A binder to this site on Prochlorococcus phosphofructokinase faces a mostly helical surface where oily side chains lie among acidic and polar ones. Covering the oily groups sheds water, but any polar group buried along with them needs a new partner. The binder here is a nanobody, with binding loops CDR1, CDR2 and CDR3. All structures and binding outcomes below are computed predictions, and none comes from an experiment.

Target sequence: MKIVHLVISGLFAIMLWWQYPVLASEEIEFKTYMNSWNENIEKASRYLKEAEAEFKRGDELQGCVKQRQAAKYGIKGTESLIKAFEISESTSDLSNIQSGLDKWKELRDFC

Starting nanobody: EVQLVESGGGVVQPGGSLRLSCVASRIGYSLNVVAWYRQTPGNQRDWLATIFTKGKTYYADSVKGRFTVSRDNAKNTVYLQMNSLRPEDTALYYCRDLSQIYWGQGTLVTVSS

Predicted starting complex, target first:
């Protein structure tokens, strides 16, 4: 058998490697962090609504359980959003997002 | 709390174009970093595009080259120009200020033959 099959496979692999430039990774990472933000903040919003309902009923124990769950997801989501902003190198836009992170931590620690 | 108000949706043929607008619900609120999303029934909202206060933009692969996000800070408005629309672009479209947590009602885009 001739070695022609190995040479063709090697050239194809080199062409595929050349077509894997790291140039596209910024947008892929940004999308990943944006999707994580959206998923976690939807969960946080749901748990906040539940916590509010429990507090209105006078059930402070369950209100705090739900509030800590909301803060858990709010922190995780907001950390993802911060990473997305760091990818963009837009540090001037971070101050409002950092304040949101601090607010989630305060909600967690209040209970 | 500030919600954003989406407008400009409608019914178009495949290959058509629409321009969506995004404004704040509260007078005096300056839009920060804004992202566009869309949602089909039974699914989570999908991220489409983000525009930063100084104009840097990012796009999801599904819309890159067809959709353009832009802003006019003097009008406090963000736009989504949607070109080469396809039936799979049919969805409820939302904008969101990423410093806020609430969603607006969205604007419906229907692409049908």

Numbering runs sequentially along each chain, without an antibody scheme. Substitutions are always in the binder. Each variant is compared with the parent, the best design so far, which stays in place unless a variant is said to replace it.

## Variant 1: positions 50 and 59

In CDR2, Thr50 rests against target Phe30 and Tyr59 grazes target Glu27. What follows from Thr50 to Ser with Tyr59 to Leu?

Result: The calculation disfavors the pair. No reliable binding pose emerges, so there are no new contacts to inspect, and neither substitution can be singled out.

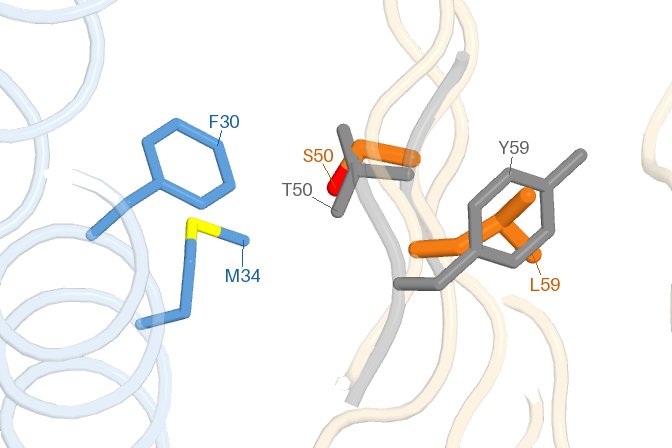
Thr50 to Ser and Tyr59 to Leu with target Phe30 and Met34; close-ups show old side chains in gray, new ones in orange and target residues in blue. These views use one predicted model apiece and draw its polar contacts as dashes; the text goes by what most predictions agree on, which may be fewer bonds.

## Variant 2: positions 32 and 101

Asn32 in CDR1 brushes target Asp93 and Asn96, while Ile101 in CDR3 just reaches target Ser45. What do Asn32 to Ser and Ile101 to Pro do?

Result: Predicted binding is essentially unchanged. Neither new residue holds a lasting contact, and the old contacts were probably too faint to be missed.

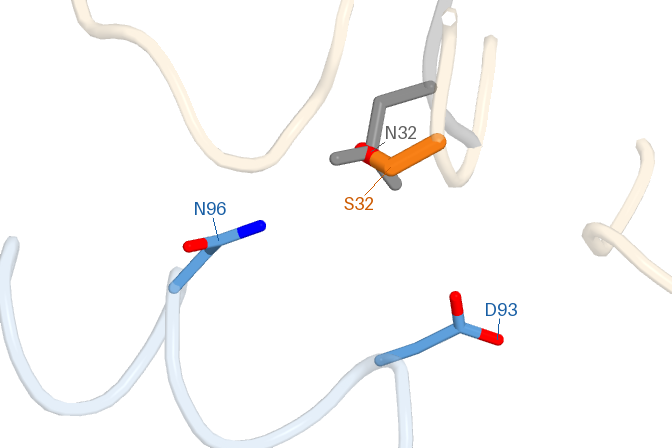
Asn32 to Ser with target Asp93 and Asn96.

## Variant 3: position 59

Tyr59 lies at the edge of the interface, grazing target Glu27. How does Tyr59 to Phe, which removes only a hydroxyl, fare?

Result: The modelled interaction gets stronger, and this variant becomes the parent. Phe59 merely brushes target Lys31, and binder Arg45 loses its salt bridge to target Glu42, so the contacts do not explain the gain.

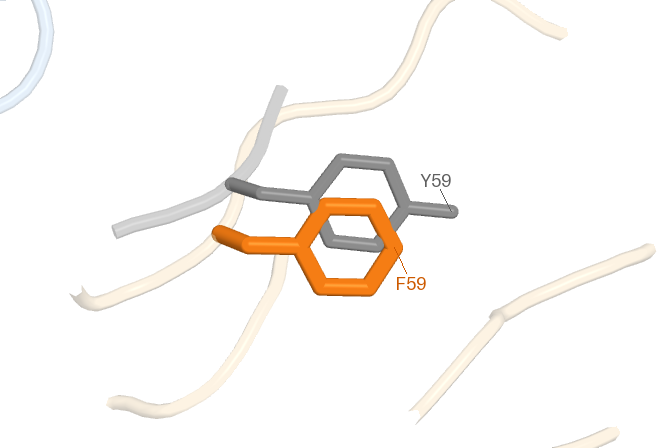
Tyr59 to Phe, with no target residue near enough to draw.

## Variant 4: positions 32 and 52

Asn32 lightly touches target Asn96, and Phe52 in CDR2 nestles against target Phe30, Phe85, Ser88 and Ser90. What comes of Asn32 to Leu with Phe52 to Ile?

Result: The predicted loss is large. Leu32 settles against target Asn96, but Ile52 retains only target Phe85. A branched side chain probably cannot span the patch that the flat ring covers, although either substitution may contribute.

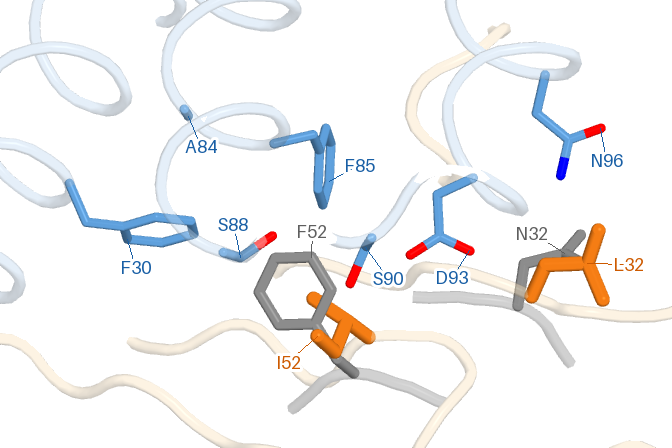
Phe52 to Ile and Asn32 to Leu with target Phe30, Phe85, Ser88, Ser90 and Asn96.

## Variant 5: position 100

Gln100 in CDR3 has no persistent contact with the target. Does Gln100 to Thr make a difference?

Result: The predicted effect is neutral. Thr100 only skims target Trp37, suggesting that neither side chain contributes much here.

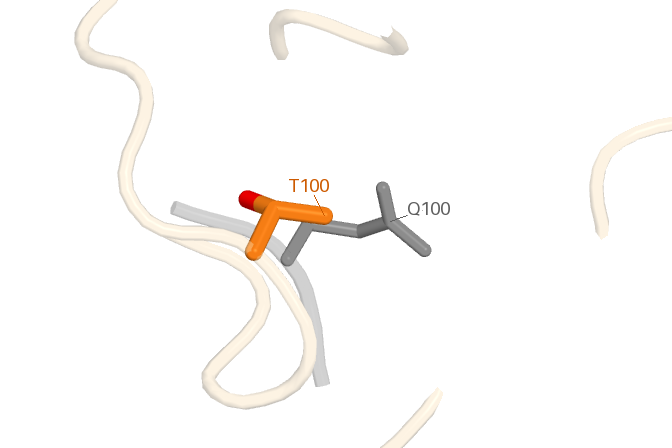
Gln100 to Thr, with no target residue within drawing range.

## Variant 6: positions 50 and 52

Thr50 and Phe52 both lean on target Phe30, and Phe52 extends to target Phe85, Ser88 and Ser90. What happens with Thr50 to Asp and Phe52 to Met?

Result: The calculation strongly disfavors this variant and finds no dependable pose. Burying a carboxylate beside an aromatic ring is usually costly, and removing the binder's own ring may compound that.

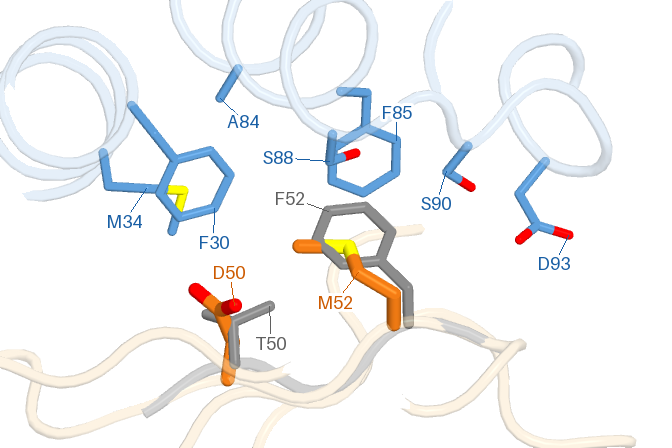
Phe52 to Met and Thr50 to Asp with target Phe30, Met34, Phe85 and Ser88.

## Variant 7: positions 52 and 53

Phe52 covers the patch around target Phe30 and Phe85, while its neighbor Thr53 touches and hydrogen-bonds to target Asp93. How do Phe52 to Thr and Thr53 to His fare?

Result: The modelled interaction gets much weaker. Thr52 scarcely reaches target Ser88, and His53 finds no steady partner. Losing aromatic packing and a hydrogen bond together is the likely cause.

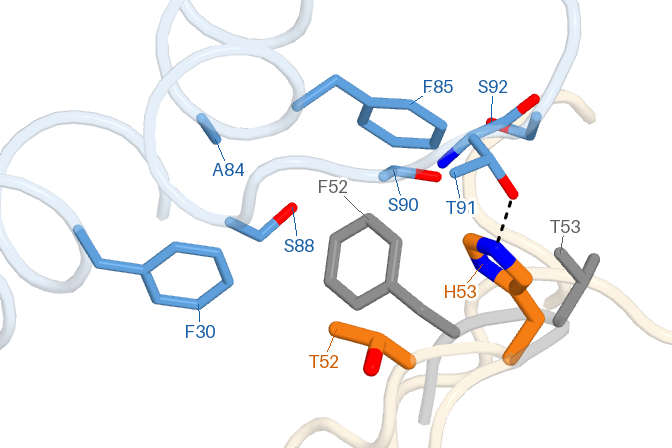
Phe52 to Thr and Thr53 to His with target Phe30, Phe85, Ser88 and Ser90.

## Variant 8: position 56

In this parent, Lys56 of CDR2 makes only glancing contact with target Ile87 and Ser88. What does Lys56 to Met do?

Result: It is predicted to diminish binding sharply. Met56 lies against target Ser88, so lost packing is no explanation. The positive charge may matter near target Glu26, which forms a salt bridge with Lys56 in the starting design.

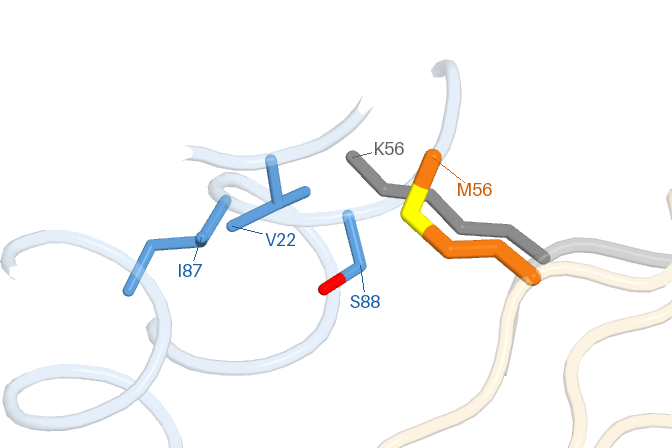
Lys56 to Met with target Val22, Ile87 and Ser88.

## Variant 9: positions 52 and 53

Phe52 sits against target Phe30, Phe85, Ser88 and Ser90, and Thr53 bonds to target Asp93. What follows from Phe52 to His with Thr53 to Arg?

Result: The predicted effect is strongly negative, and the pose is uncertain. Histidine may be too polar for the patch and arginine too long for its position, but the pair cannot distinguish these possibilities.

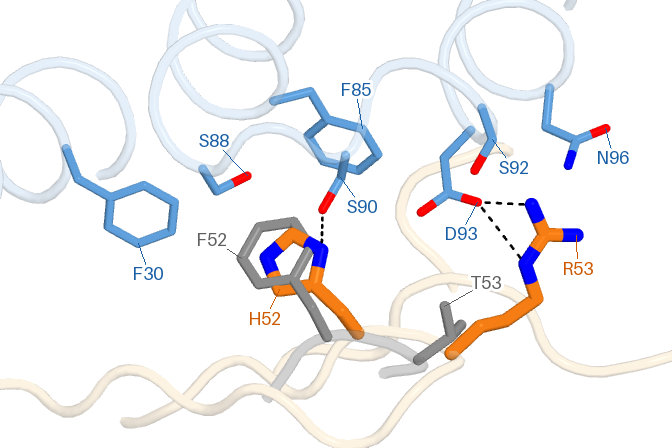
Phe52 to His and Thr53 to Arg with target Phe30, Phe85 and Asp93.

## Variant 10: positions 30 and 33

In CDR1, Ser30 has no stable target contact, while Val33 presses on target Phe85 and Asp93. What comes of Ser30 to Arg with Val33 to Ala?

Result: The pair is predicted to boost binding, and the new parent carries both substitutions. Arg30 stays unengaged. Ala33 keeps target Phe85 but releases Asp93, whose backbone now hydrogen-bonds to binder Asn32. The smaller side chain may let the loop settle closer, though a longer-range effect of the arginine is also possible.

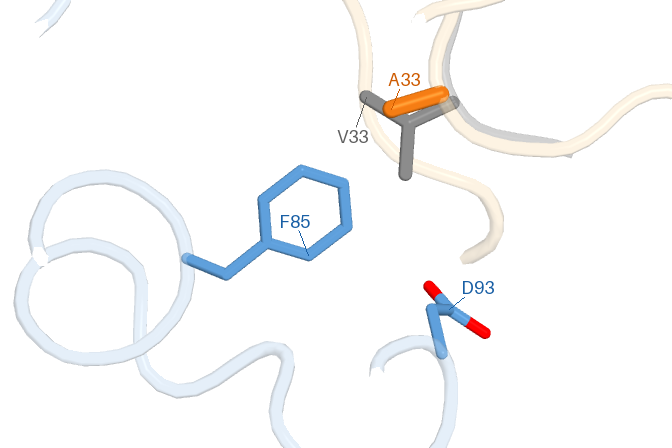
Val33 to Ala with target Phe85 and Asp93.

## Variant 11: positions 50 and 58

Thr50 touches target Phe30. Tyr58, also in CDR2, lies on target Phe30 and Ser88 and hydrogen-bonds to target Glu26. What do Thr50 to Ala and Tyr58 to Trp do?

Result: The calculation favors this variant, which takes over as parent. Trp58 spreads across target Glu26, Glu27, Phe30 and Ile87 and hydrogen-bonds to Ser88, while Ala50 only skims Phe30. Binder Asn32 gains packing on target Phe85, and binder Lys56 loses a salt bridge to target Glu26. The broad indole, with its NH donor, plausibly suits this mixed surface, but its share of the gain is not isolated.

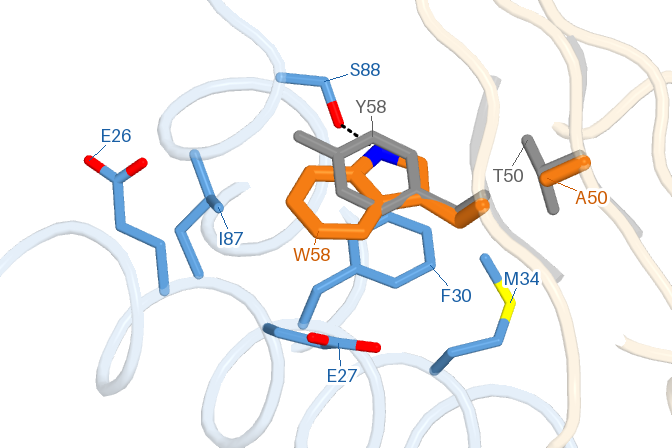
Tyr58 to Trp and Thr50 to Ala with target Glu26, Glu27, Phe30, Ile87 and Ser88.

## Variant 12: positions 32 and 33

Asn32 and Ala33 both touch target Phe85, and Asn32 bonds to the backbone of target Asp93. How do Asn32 to Gln and Ala33 to Asn fare?

Result: There is a predicted loss. Asn33 keeps target Phe85 and adds a hydrogen bond to Asp93, but Gln32 disengages. The new bond apparently does not make up for what the shorter amide at position 32 provides.

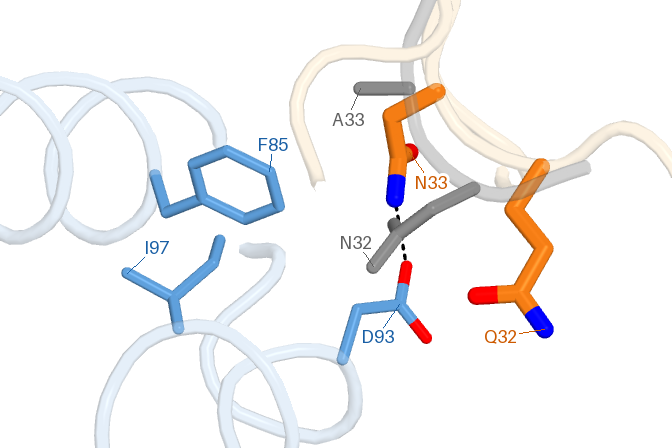
Ala33 to Asn and Asn32 to Gln with target Phe85, Asp93 and Ile97.

## Variant 13: positions 53 and 56

Thr53 bonds to target Asp93, and Lys56 now rests on target Ser88. What happens with Thr53 to Ser and Lys56 to Tyr?

Result: The modelled interaction weakens greatly, and the binder shifts. Ser53 hydrogen-bonds to target Glu89 and the Ser88 backbone, while Tyr56 bonds to target Glu26 and covers Glu27, Phe30 and Ser88. Binder Asn32 loses its hold, however, and binder Tyr37 loses its bond to target Asn38. The new contacts seem to come at the expense of the original fit.

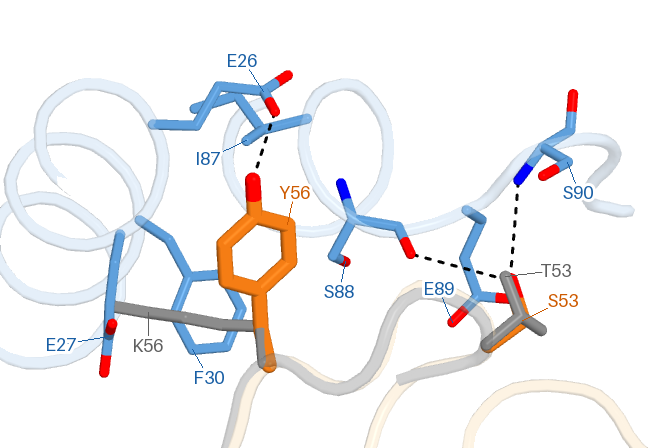
Lys56 to Tyr and Thr53 to Ser, with the old binder laid onto the new pose, beside target Glu26, Phe30, Ser88 and Glu89.

## Variant 14: positions 32 and 52

Asn32 engages target Phe85 and the Asp93 backbone, while Phe52 spans target Phe30, Phe85, Ser88 and Ser90. What follows from Asn32 to Arg with Phe52 to Met?

Result: The predicted effect is negative. Arg32 only grazes target Asp93 and Asn96, forming no salt bridge. Met52 keeps target Phe85 and Ser88 but misses Phe30 and Ser90. Both flexible side chains probably fit less snugly than those they replace.

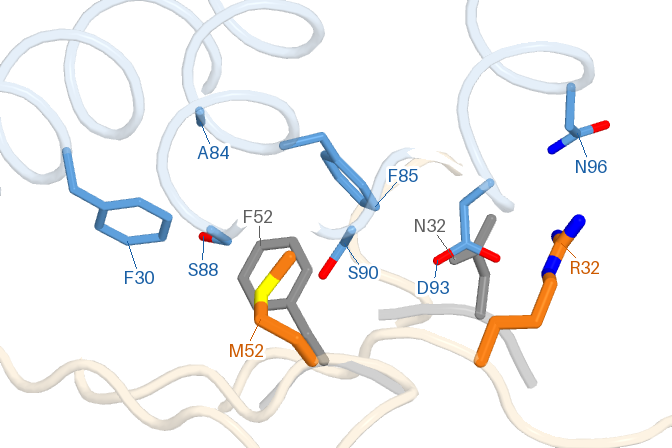
Phe52 to Met and Asn32 to Arg with target Phe30, Phe85, Ser88, Asp93 and Asn96.

## Variant 15: positions 58 and 101

Trp58 covers target Glu26, Glu27, Phe30 and Ile87 and bonds to Ser88, and Ile101 now leans on target Ile41. What comes of Trp58 to Lys with Ile101 to Phe?

Result: This variant is heavily disfavored by the calculation. Phe101 keeps target Ile41 and adds target Trp104, but Lys58 holds only target Phe30 and pairs with neither glutamate. Binder Asn32 also loses its contacts. Giving up the indole's broad cover is the likelier cause.

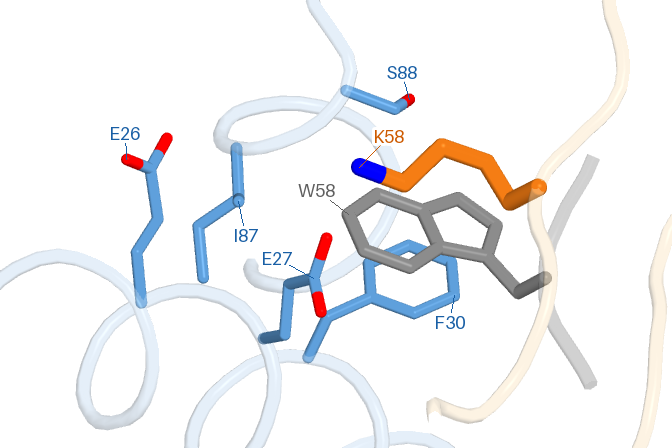
Trp58 to Lys with target Glu26, Glu27, Phe30, Ile87 and Ser88.

## Variant 16: position 98

Leu98 in CDR3 tucks against target Leu81 and Phe85. What does Leu98 to Pro do?

Result: A large loss is predicted. Pro98 still touches both residues and adds target Ile97, so its partners do not explain the outcome. Proline restricts the backbone and lacks an amide hydrogen, which may strain the loop.

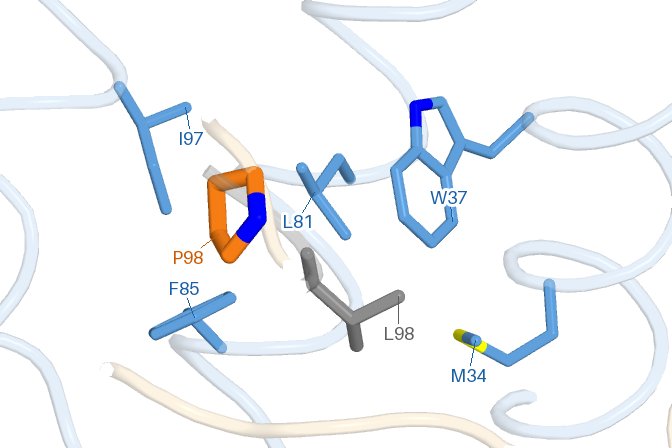
Leu98 to Pro with target Leu81, Phe85 and Ile97.

## Variant 17: positions 33 and 58

Ala33 touches target Phe85, and Trp58 stretches from target Glu26 to Ile87 and Ser88. How do Ala33 to Val and Trp58 to Tyr, both returns to starting residues, fare?

Result: The modelled interaction becomes far weaker. Tyr58 reaches only target Phe30 and Ser88. Val33 again presses on target Asp93, and binder Asn32 loses its packing and backbone bond. Since binder Arg30 and Ala50 remain, Ala33, Trp58 or both appear important to the earlier predicted gains.

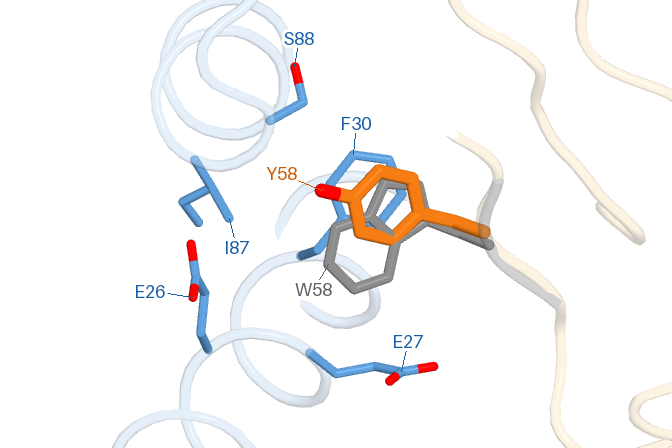
Trp58 to Tyr with target Glu26, Glu27, Phe30, Ile87 and Ser88.

## Variant 18: positions 52 and 99

Phe52 lies across target Phe30, Phe85, Ser88 and Ser90, and Ser99 in CDR3 touches target Ile97. What happens with Phe52 to Val and Ser99 to Gly?

Result: The pair is predicted to diminish binding greatly, and the pose moves. Val52 keeps only target Phe85 and Ser90, while the Gly99 backbone bonds to target Lys103. A smaller anchor and a more flexible loop may both let the binder slide.

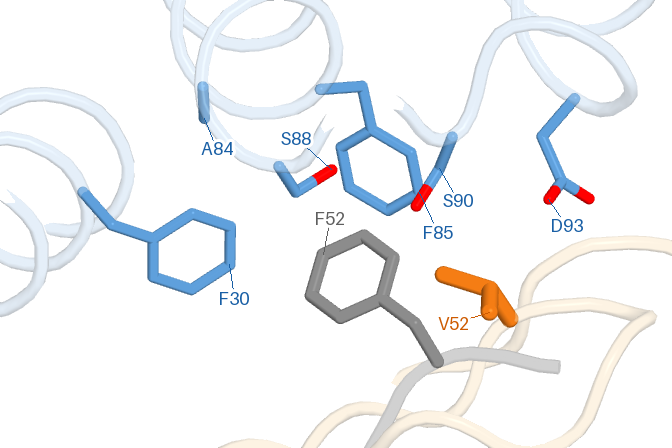
Phe52 to Val with target Phe30, Phe85, Ser88 and Ser90.

## Variant 19: position 52

Phe52 bridges target Phe30 and Phe85 and touches Ser88 and Ser90. What does Phe52 to Leu do on its own?

Result: The predicted effect is strongly negative. Leu52 retains only target Phe85, and binder Asn32 trades its contacts for a bond to target Asn96. This single substitution suggests that oiliness is not enough and that the ring's shape and reach matter, consistent with every other replacement tried here.

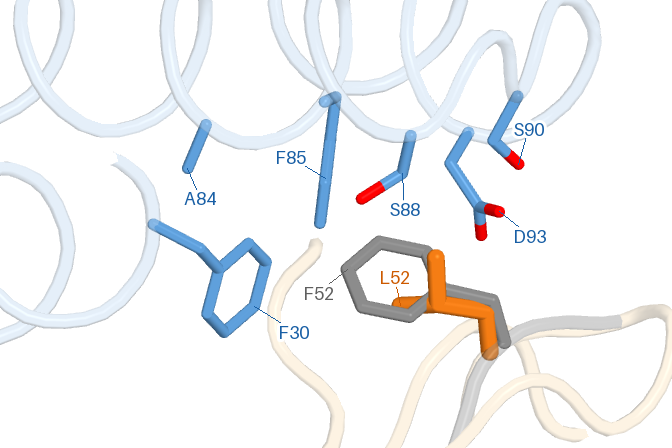
Phe52 to Leu with target Phe30, Phe85, Ser88 and Ser90.

## The best design and what the target wants

The best design is variant 11, which carries Ser30 to Arg, Val33 to Ala, Thr50 to Ala, Tyr58 to Trp and Tyr59 to Phe. Its modelled interaction is far stronger than that of the starting nanobody, and its interface is predicted with confidence.

Final nanobody: EVQLVESGGGVVQPGGSLRLSCVASRIGYRLNAVAWYRQTPGNQRDWLAAIFTKGKTWFADSVKGRFTVSRDNAKNTVYLQMNSLRPEDTALYYCRDLSQIYWGQGTLVTVSS

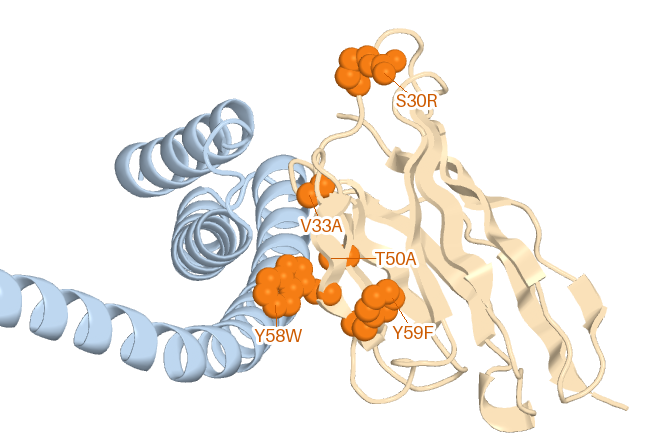
The whole final complex, with the target in pale blue, the binder in pale orange and the side chains that differ from the start as orange spheres.

The predictions favor broad aromatic side chains in CDR2: Phe52 across target Phe30 and Phe85, and Trp58 over target Phe30 and Ile87 with a hydrogen bond to Ser88. They favor compact residues toward target Asp93, where binder Asn32 and Thr53 supply hydrogen bonds and Ala33 appears to leave room. They also prefer lysine at binder position 56, leucine at 98 against target Leu81 and Phe85, and phenylalanine at 59, though the contacts leave these preferences largely unexplained.

The framework, untested here, completes the modelled interface. Binder Trp47 lies on target Phe30 and Met34, and binder Tyr37 and Trp103 hydrogen-bond to target Asn38 and Glu42, respectively. Binder Lys64 pairs with target Glu27, and binder Asp61 pairs with target Lys31 despite sitting near the like charge of Glu27.

The calculations argue against giving up Phe52 or Trp58, removing the charge at position 56, or putting proline at 98. Paired substitutions also cast doubt on longer side chains at 32 and 53. An added contact is no assurance of a predicted gain, especially when the contacts around target Phe30, Phe85 and Asp93 are lost in exchange.